Biochemist: The target is a PKD domain-containing protein from Tessaracoccus: MARRLLASIEFQSPEMGMFPKGDSLQHMGLVGWNMWLWAAPSSQLQWGPVTDSISESGITVTLTAEVDSMEWDMGDGTTISCGKGRAWSQQVTGGRNVPSPECGHVYSGDGRYTVTATSNWDVEWSGGGQSGSLPFTLSRDAAVVVGEMQSVNR

The starting minibinder is: GTEDYVVEVSVDFDLDAYNTVELILAVRLPDGSLLVLKVVTVDAAELKKNGGRKVITAERPTGVPVTEDNLDAYIIPAEPR

A model of the two together, with the target as the first chain:
């Protein structure tokens, strides 16, 4: 019952917050600069909490699901475990190279990377005098271009 | 109008590892994004032969000041050797 209830819920990955975004040369990541990482959920299906129930033959099973952590594989051999992180803002940083207070990364090499964000969902259920856990993950990725600053003269 | 800029690749960048690289000339805007003036794909061996130097000709942007403090160049690997 619990597994069928879980399978009926259309969980989704949140949007990947990244600054610099790295999706174009206009928003290129930079070697040695602090990249800020965050999750941008737009619904409870993307981060939780989600609560649902099913009843069958006089037994009711209740399920609660919520994201416990976000794992960021930065594509350079680094994996980072974070919560929601903190969205970058011009107001907070003044445009300066400052580390994220919650979730960040510094690339040491220029290149093109695939960044993969994986939501780790905690799922607890109870009913019929029993209880259990059904954790699962969802992933999404983004391409990030990172350049290295060079000298320029006139 | 247009201006010529000399991009000089750091000696620490391993040009021998690549067939081609991309050089990006850009103005850094106050919001942290880049106004890209020019992108040039360059043969890495040719760039190395020229001492890591490349002249890039680009249009001066209208309405955006270009200073020594906000104009930068960047390198990205394009094609490995």
């Amino acid at each position: 019952m619990a597994r069928r209830l879980l399978a009926s819920i259309e969980f989704q990955s949140p949007e990947m917050g990244m600054f610099p975004k790295g999706d174009s040369l206009q928003h290129m990541g930079l070697v040695g600069w602090n990249m800020w990482l965050w999750a941008a959920p737009s619904s409870q299906l993307q981060w939780g909490p989600v609560t649902d129930s099913i009843s069958e033959s006089g037994i009711t099973v209740t399920l609660t699901a919520e994201v416990d952590s976000m794992e960021w594989d930065m594509g350079d051999g680094t994996t980072i475990s974070c919560g929601k992180g903190r969205a970058w803002s011009q107001q907070v940083t003044g445009g300066r190279n400052v580390p994220s207070p919650e979730c960040g990364h510094v690339y040491s090499g220029d290149g093109r990377y695939t960044v993969t964000a994986t939501s780790n969902w905690d799922v607890e259920w109870s009913g019929g005098g029993q209880s259990g856990s059904l954790p699962f993950t969802l992933s999404r990725d983004a391409a990030v271009v990172v350049g290295e600053m060079q000298s320029v003269n006139r | 109008g247009t201006e010529d800029y000399v991009v000089e690749v750091s000696v620490d960048f391993d040009l021998d590892a690549y067939n081609t690289v991309e050089l990006i000339l850009a103005v850094r805007l106050p919001d942290g994004s880049l106004l890209v003036l020019k992108v040039v794909t360059v043969d890495a061996a040719e760039l190395k032969k020229n001492g890591g130097r490349k002249v890039i000709t680009a249009e001066r942007p209208t309405g955006v000041p270009v200073t020594e403090d906000n104009l930068d160049a960047y390198i990205i690997p394009a094609e490995p050797r």

All structures and binding effects we discuss are inferred by computation, not measured.

Binder loop residue F13 rests against target D110. Would swapping the starting design for the F13N mutant improve our hit?

Structural biologist: Yes, a large predicted improvement. N13 hydrogen-bonds to target D110, E148 and Q150, and binder Y18 and R81 also engage D110. An amide probably suits this polar patch better than a bare phenyl ring. This mutant becomes the template, the design we build on and compare against.

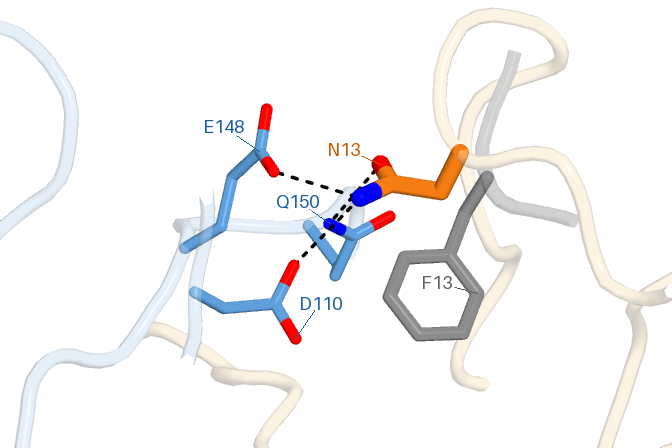
F13N beside target D110, E148 and Q150, with the old side chain gray, the new one orange and target residues blue. Dashes in these pictures mark polar contacts in a single prediction; the text counts only contacts that most of the models share.

Biochemist: Binder D72, on strand 5, touches target M149. What happens to binding in the D72I mutant?

Structural biologist: It is predicted to fall sharply, so D72 stays. The model cannot place this mutant reliably, leaving no contacts to explain the drop.

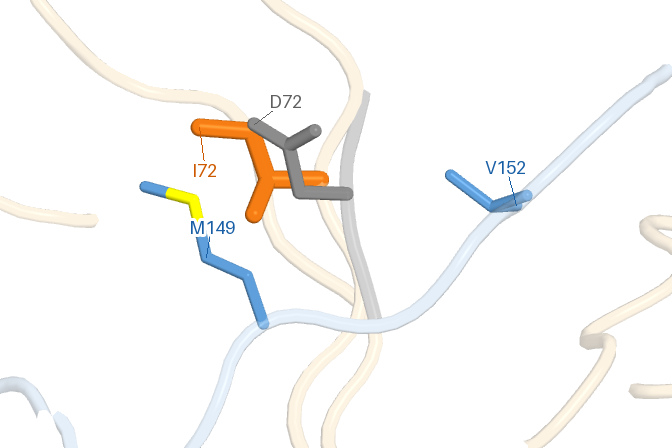
D72I near target M149 and V152.

Biochemist: On the same strand, Y74 lies against target M28, L30, E148 and M149. Is Y74I worse at binding than the template?

Structural biologist: Yes, far worse in the prediction, so the template stands. I74 trades target M149 for G147, while binder N13 and Y18 lose hydrogen bonds to the acidic patch. The smaller side chain may underfill this site, at least with its present neighbors.

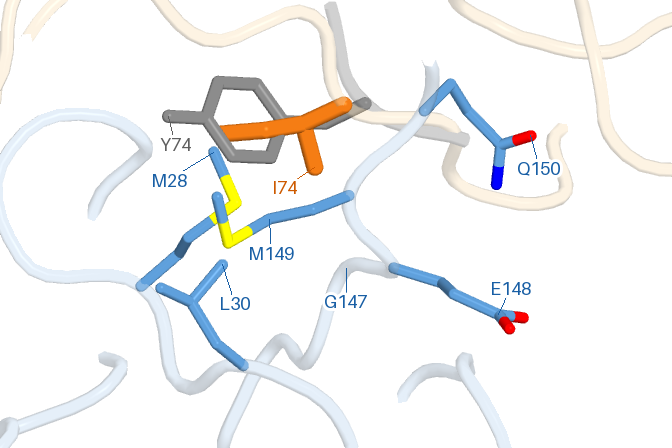
Y74I among target M28, L30 and G147 through Q150.

Biochemist: Binder L34, on strand 3, pairs backbones with target Q26 and leans on Q26 and M28. Verdict on L34I?

Structural biologist: Predicted to be strongly detrimental, and we leave it behind. I34 only grazes target Q26, losing the backbone bond and the M28 contact. Isoleucine branches closer to the backbone, which may spoil the fit.

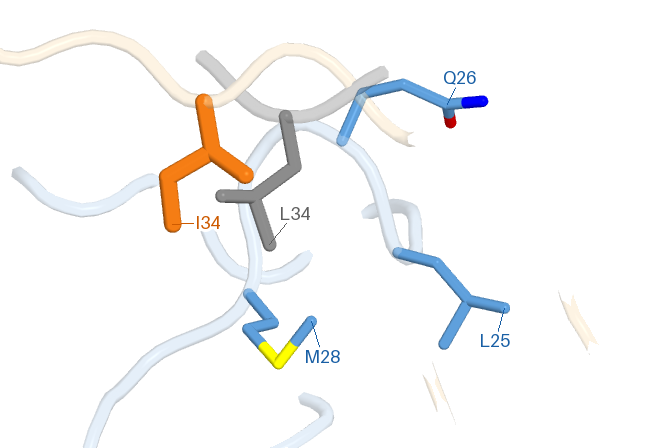
L34I beside target L25, Q26 and M28.

Biochemist: Binder L34 and Y74 both touch target M28. Would L34F together with Y74I be considered affinity-maturing?

Structural biologist: Yes, predicted affinity rises, and both enter the template. F34 keeps leucine's contacts and adds target L30, while I74 touches M28, L30 and G147 through M149. Since Y74I alone fares badly, the ring at 34 seems to compensate, perhaps by covering the same hydrophobic patch.

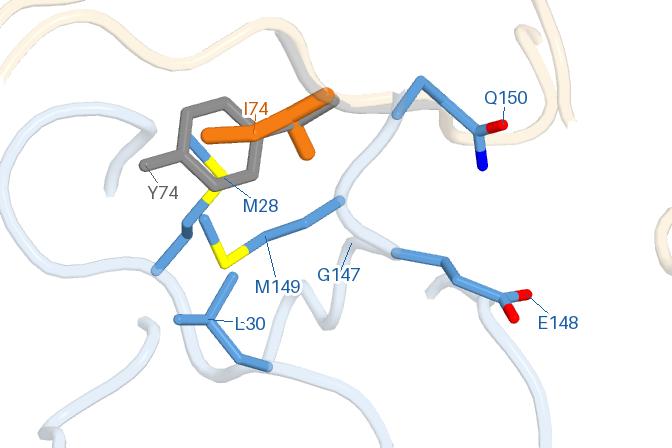
Y74I in the double mutant, with target M28, L30 and G147 through Q150.

Biochemist: Binder N13 now hydrogen-bonds to target E148 and Q150, and I76 on strand 5 touches target V145. Would swapping the template for N13F with I76L improve our hit?

Structural biologist: No, it's predicted to be a lateral move, so we keep neither. L76 still meets target V145, while F13 merely brushes the polar patch. Given the earlier gain from F13N, the contacts don't explain the tie, and the two changes' effects cannot be separated.

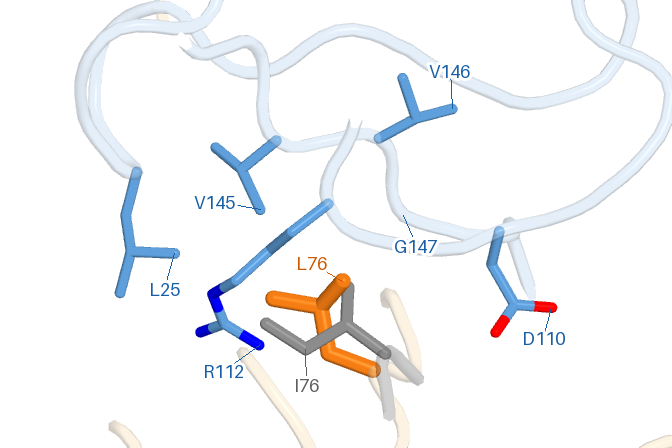
I76L near target L25, D110, R112 and V145 through G147.

Biochemist: Binder D72 still sits against target M149. What happens to binding with D72V?

Structural biologist: It is expected to stay put, and the template does too. V72 keeps the contact with target M149, so the charge seems dispensable. Why the similar isoleucine fares so badly on an earlier template is unclear.

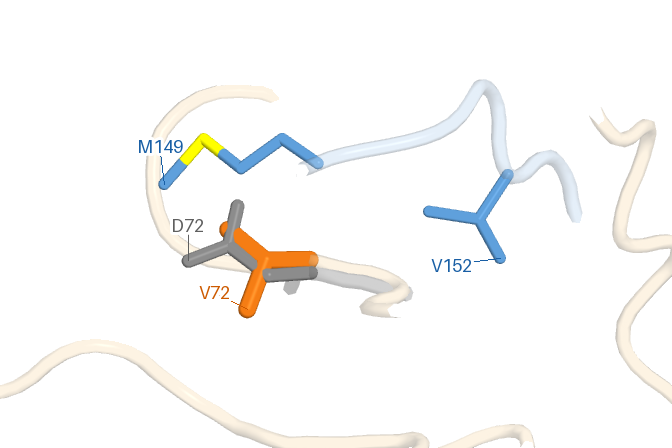
D72V near target M149 and V152.

Biochemist: Back to binder N13, bonded to target E148 and Q150. Is N13Y worse at binding than the template?

Structural biologist: No, it's predicted to be better, and it becomes the template. Y13 lies against target D110 and E148 and hydrogen-bonds to D110, although binder Y18 lets go of that residue. Tyrosine probably helps by combining a broad ring with a hydrogen-bonding hydroxyl.

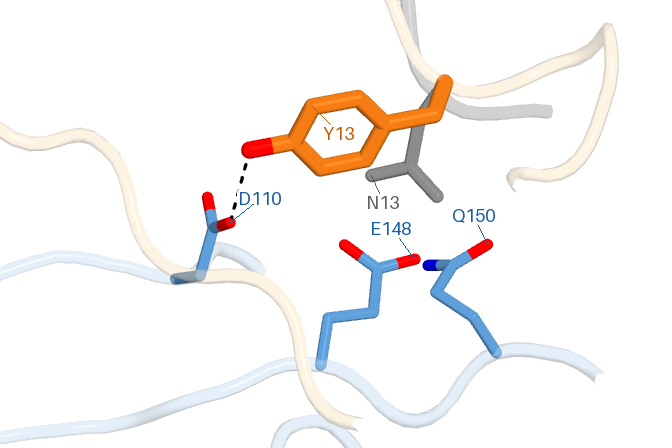
N13Y beside target D110, E148 and Q150.

Biochemist: Binder loop residue V66 touches target R154 and hydrogen-bonds to it through the backbone. Verdict on V66Y?

Structural biologist: Detrimental, by prediction, so V66 stays. Y66 finds no lasting partner, and binder strand 1 slips in register, with E8 pairing to target N153 instead of S151. The ring may be too bulky for valine's place.

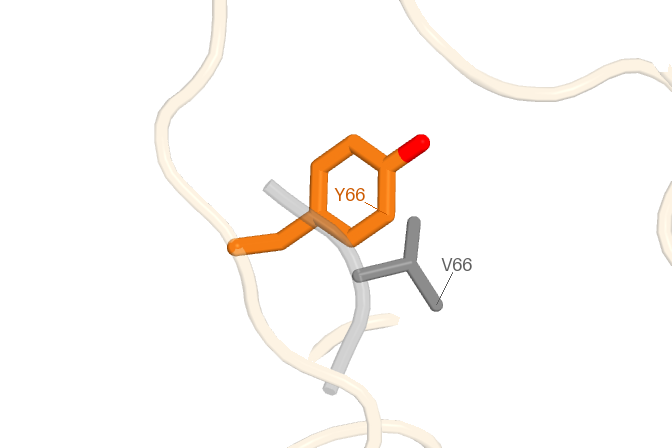
V66Y with the old binder laid onto the new pose and no target residue close enough to draw.

Biochemist: Binder I74 contacts target M28, L30, G147 and E148. Would the reversal, I74Y, count as affinity-maturing?

Structural biologist: No, computed affinity stays flat, and we retain I74. Tyrosine reaches target M149 in place of G147. Either residue now serves, plausibly because binder F34 helps cover target M28 and L30.

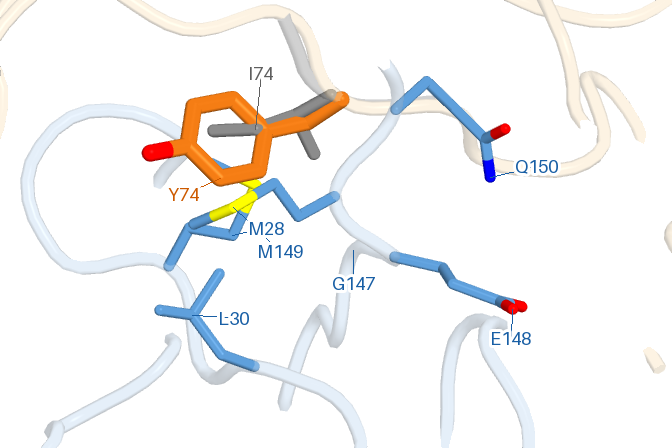
I74Y among target M28, L30 and G147 through Q150.

Biochemist: On binder strand 1, E3 now only skims target R154. Would swapping the template for E3D improve our hit?

Structural biologist: No, the prediction is a lateral move, so E3 remains. D3 forms a salt bridge with target R154, but the cost of stripping water from both charges may cancel the attraction.

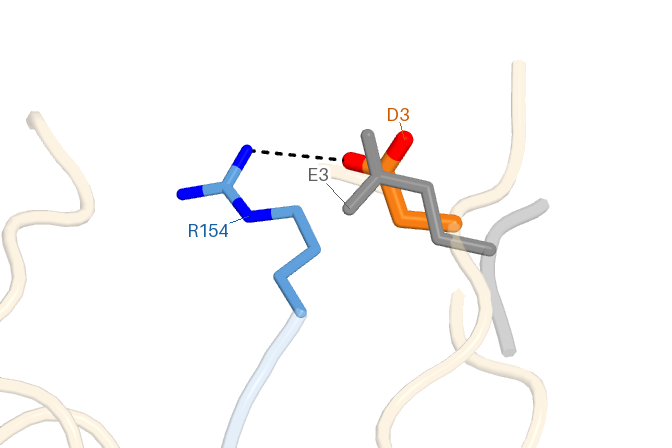
E3D beside target R154.

Biochemist: Further along that strand, V7 lightly brushes target S151 and V152. What happens to binding with V7W?

Structural biologist: It goes down in the model, so we keep V7. W7 presses against target V152 and R154, but the strand slips again, and binder V6 loses its backbone bond to target N153. The indole may not fit the original pairing.

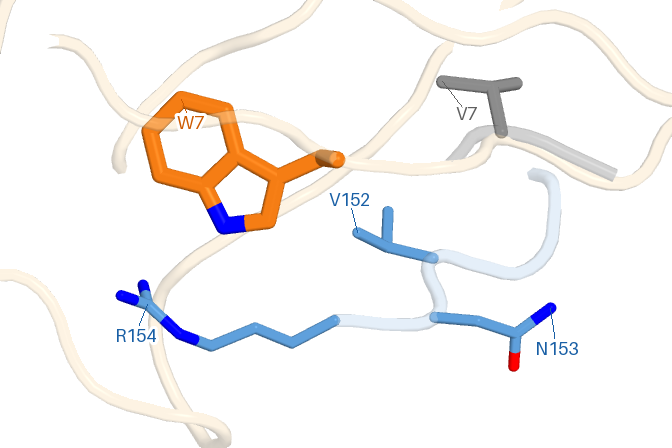
V7W near target V152, N153 and R154, with the old binder laid onto the new pose.

Biochemist: In the adjoining loop, binder V9 rests on target Q150. Is V9H worse at binding than the template?

Structural biologist: Yes, predicted to be much worse, and we drop it. H9 leaves target Q150 and scarcely reaches S151 and V152, while strand 1 shifts register. A larger, polar ring probably sits poorly here.

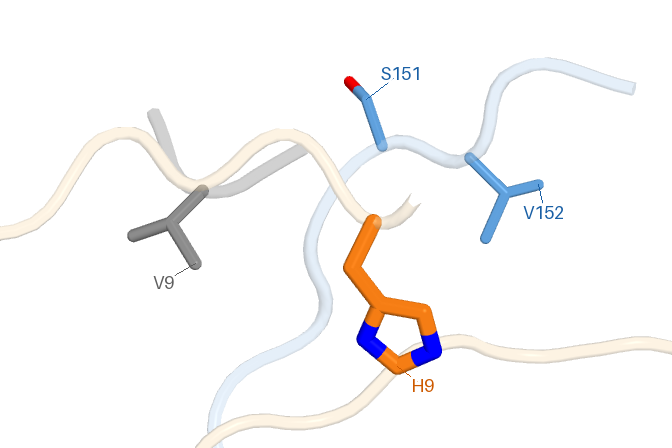
V9H near target S151 and V152, with the old binder laid onto the new pose.

Biochemist: On strand 5, D72 touches target M149, while P77 touches target D110 and makes a backbone hydrogen bond to R112. Verdict on D72L with P77G?

Structural biologist: Predicted to be beneficial, so both join the template. L72 lies against target M149, G77's backbone bonds to target D110, and binder I76 gains target V146. Leucine may suit the nonpolar methionine, and glycine offers flexibility and a backbone NH that proline lacks, but neither can be credited alone.

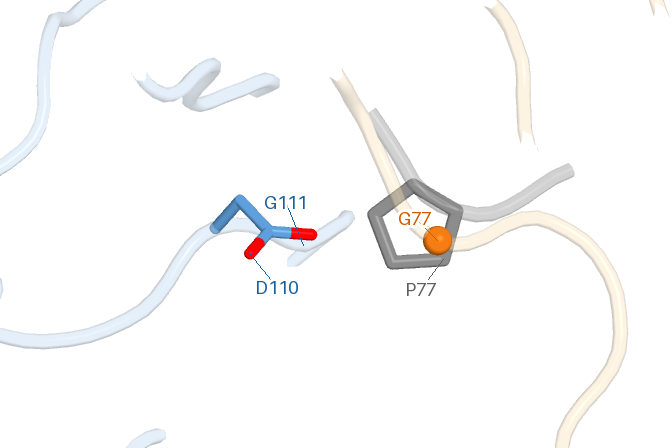
P77G beside target D110 and G111.

Biochemist: Binder V66 still holds target R154. Would V66D be considered an affinity-maturing change?

Structural biologist: No, modelled affinity stays flat, so V66 remains. D66 makes a salt bridge with target R154, perhaps offsetting valine's lost contacts. Strand 1 slips here too, so slipping alone cannot explain the earlier setbacks.

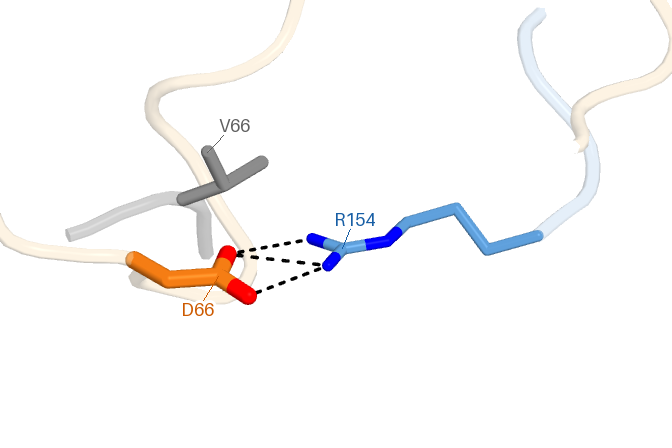
V66D beside target R154.

Biochemist: Binder F34 pairs backbones with target Q26 and covers Q26, M28 and L30. Would swapping the template for F34W improve our hit?

Structural biologist: No, it's computed as a lateral move, and F34 stays. W34 keeps those contacts, touches target H27 and hydrogen-bonds to the backbone of target M28. Phenylalanine apparently supplies enough coverage already.

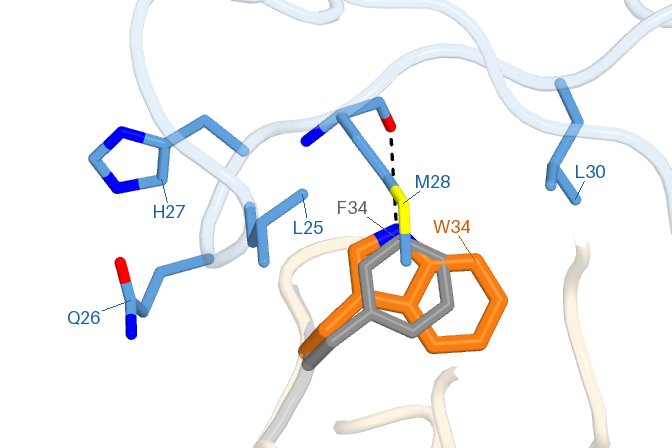
F34W among target L25, Q26, H27, M28 and L30.

Biochemist: With F34 on that same patch, binder Y5 on strand 1 leans on target R154. What happens to binding with Y5E plus F34I?

Structural biologist: It is expected to go down, so neither is kept. E5 forms a salt bridge with target R154, strand 1 slips, and I34 loses the backbone bond, just grazing target Q26, M28 and L30. That echoes L34I, though either change could contribute.

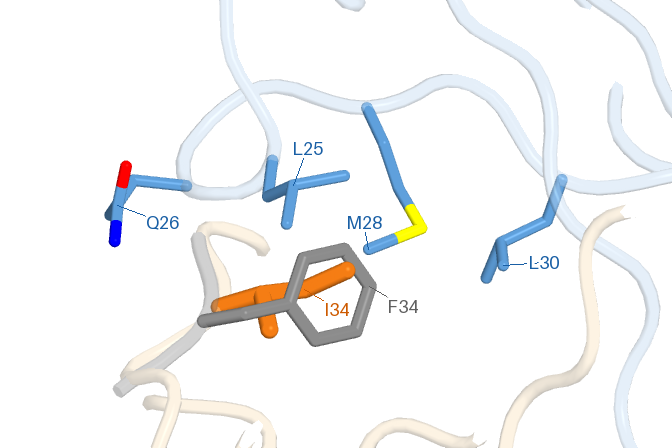
F34I beside target L25, Q26, M28 and L30.

Biochemist: Binder loop residue D31 makes glancing contact with target F19 and Q90. Is D31I worse at binding than the template?

Structural biologist: No, they're predicted to be comparable, and D31 stays. I31 skims those residues and target W88, and strand 1 shifts again. This side chain is probably too peripheral to matter much.

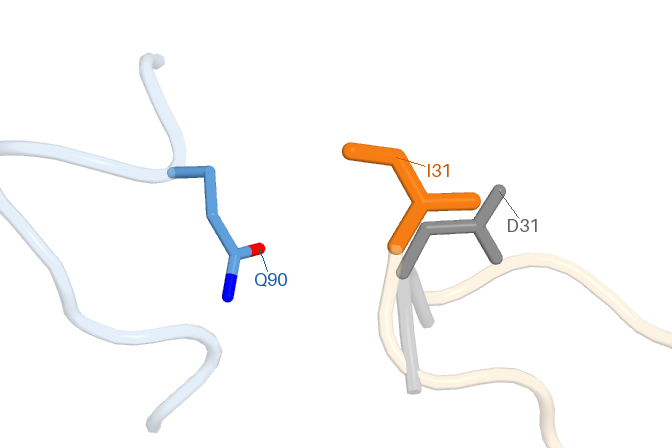
D31I near target Q90.

Biochemist: Which design comes out best overall?

Structural biologist: The one carrying F13Y, L34F, D72L, Y74I and P77G, which is predicted to bind far better than the start: GTEDYVVEVSVDYDLDAYNTVELILAVRLPDGSFLVLKVVTVDAAELKKNGGRKVITAERPTGVPVTEDNLLAIIIGAEPR

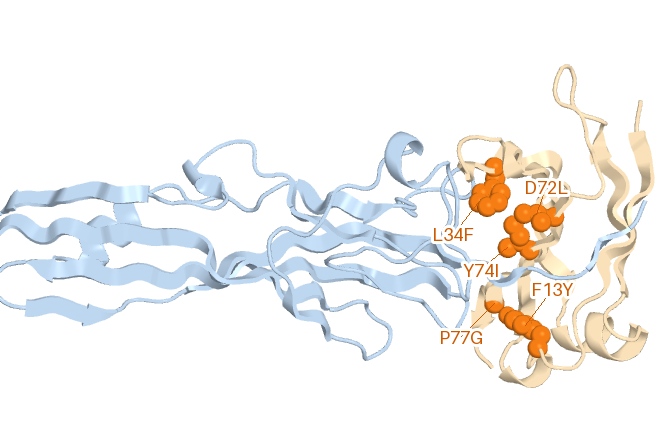
The final complex, with the target pale blue, the binder pale orange and side chains that differ from the start as orange spheres.

Biochemist: So what does this target want from a binder?

Structural biologist: The predictions favor an interface built on backbone pairing: binder V6 and E8 with target N153 and S151, binder A73 and I75 with target Q150 and E148, and binder F34 with target Q26.

Among side chains, they favor a hydrogen-bonding residue at binder position 13, preferably tyrosine, facing target D110 and E148. Over target M28 and L30, they favor an aromatic ring at 34, and with phenylalanine there, 74 can be isoleucine or tyrosine. Leucine at 72 and glycine at 77 are favored as a pair, meeting target M149 and D110.

New salt bridges to target R154 bring no predicted gain. The changes to avoid, by these predictions, are isoleucine at 34, isoleucine at 74 without the ring at 34, possibly isoleucine at 72, and bulky rings in place of the compact valines at 7, 9 and 66.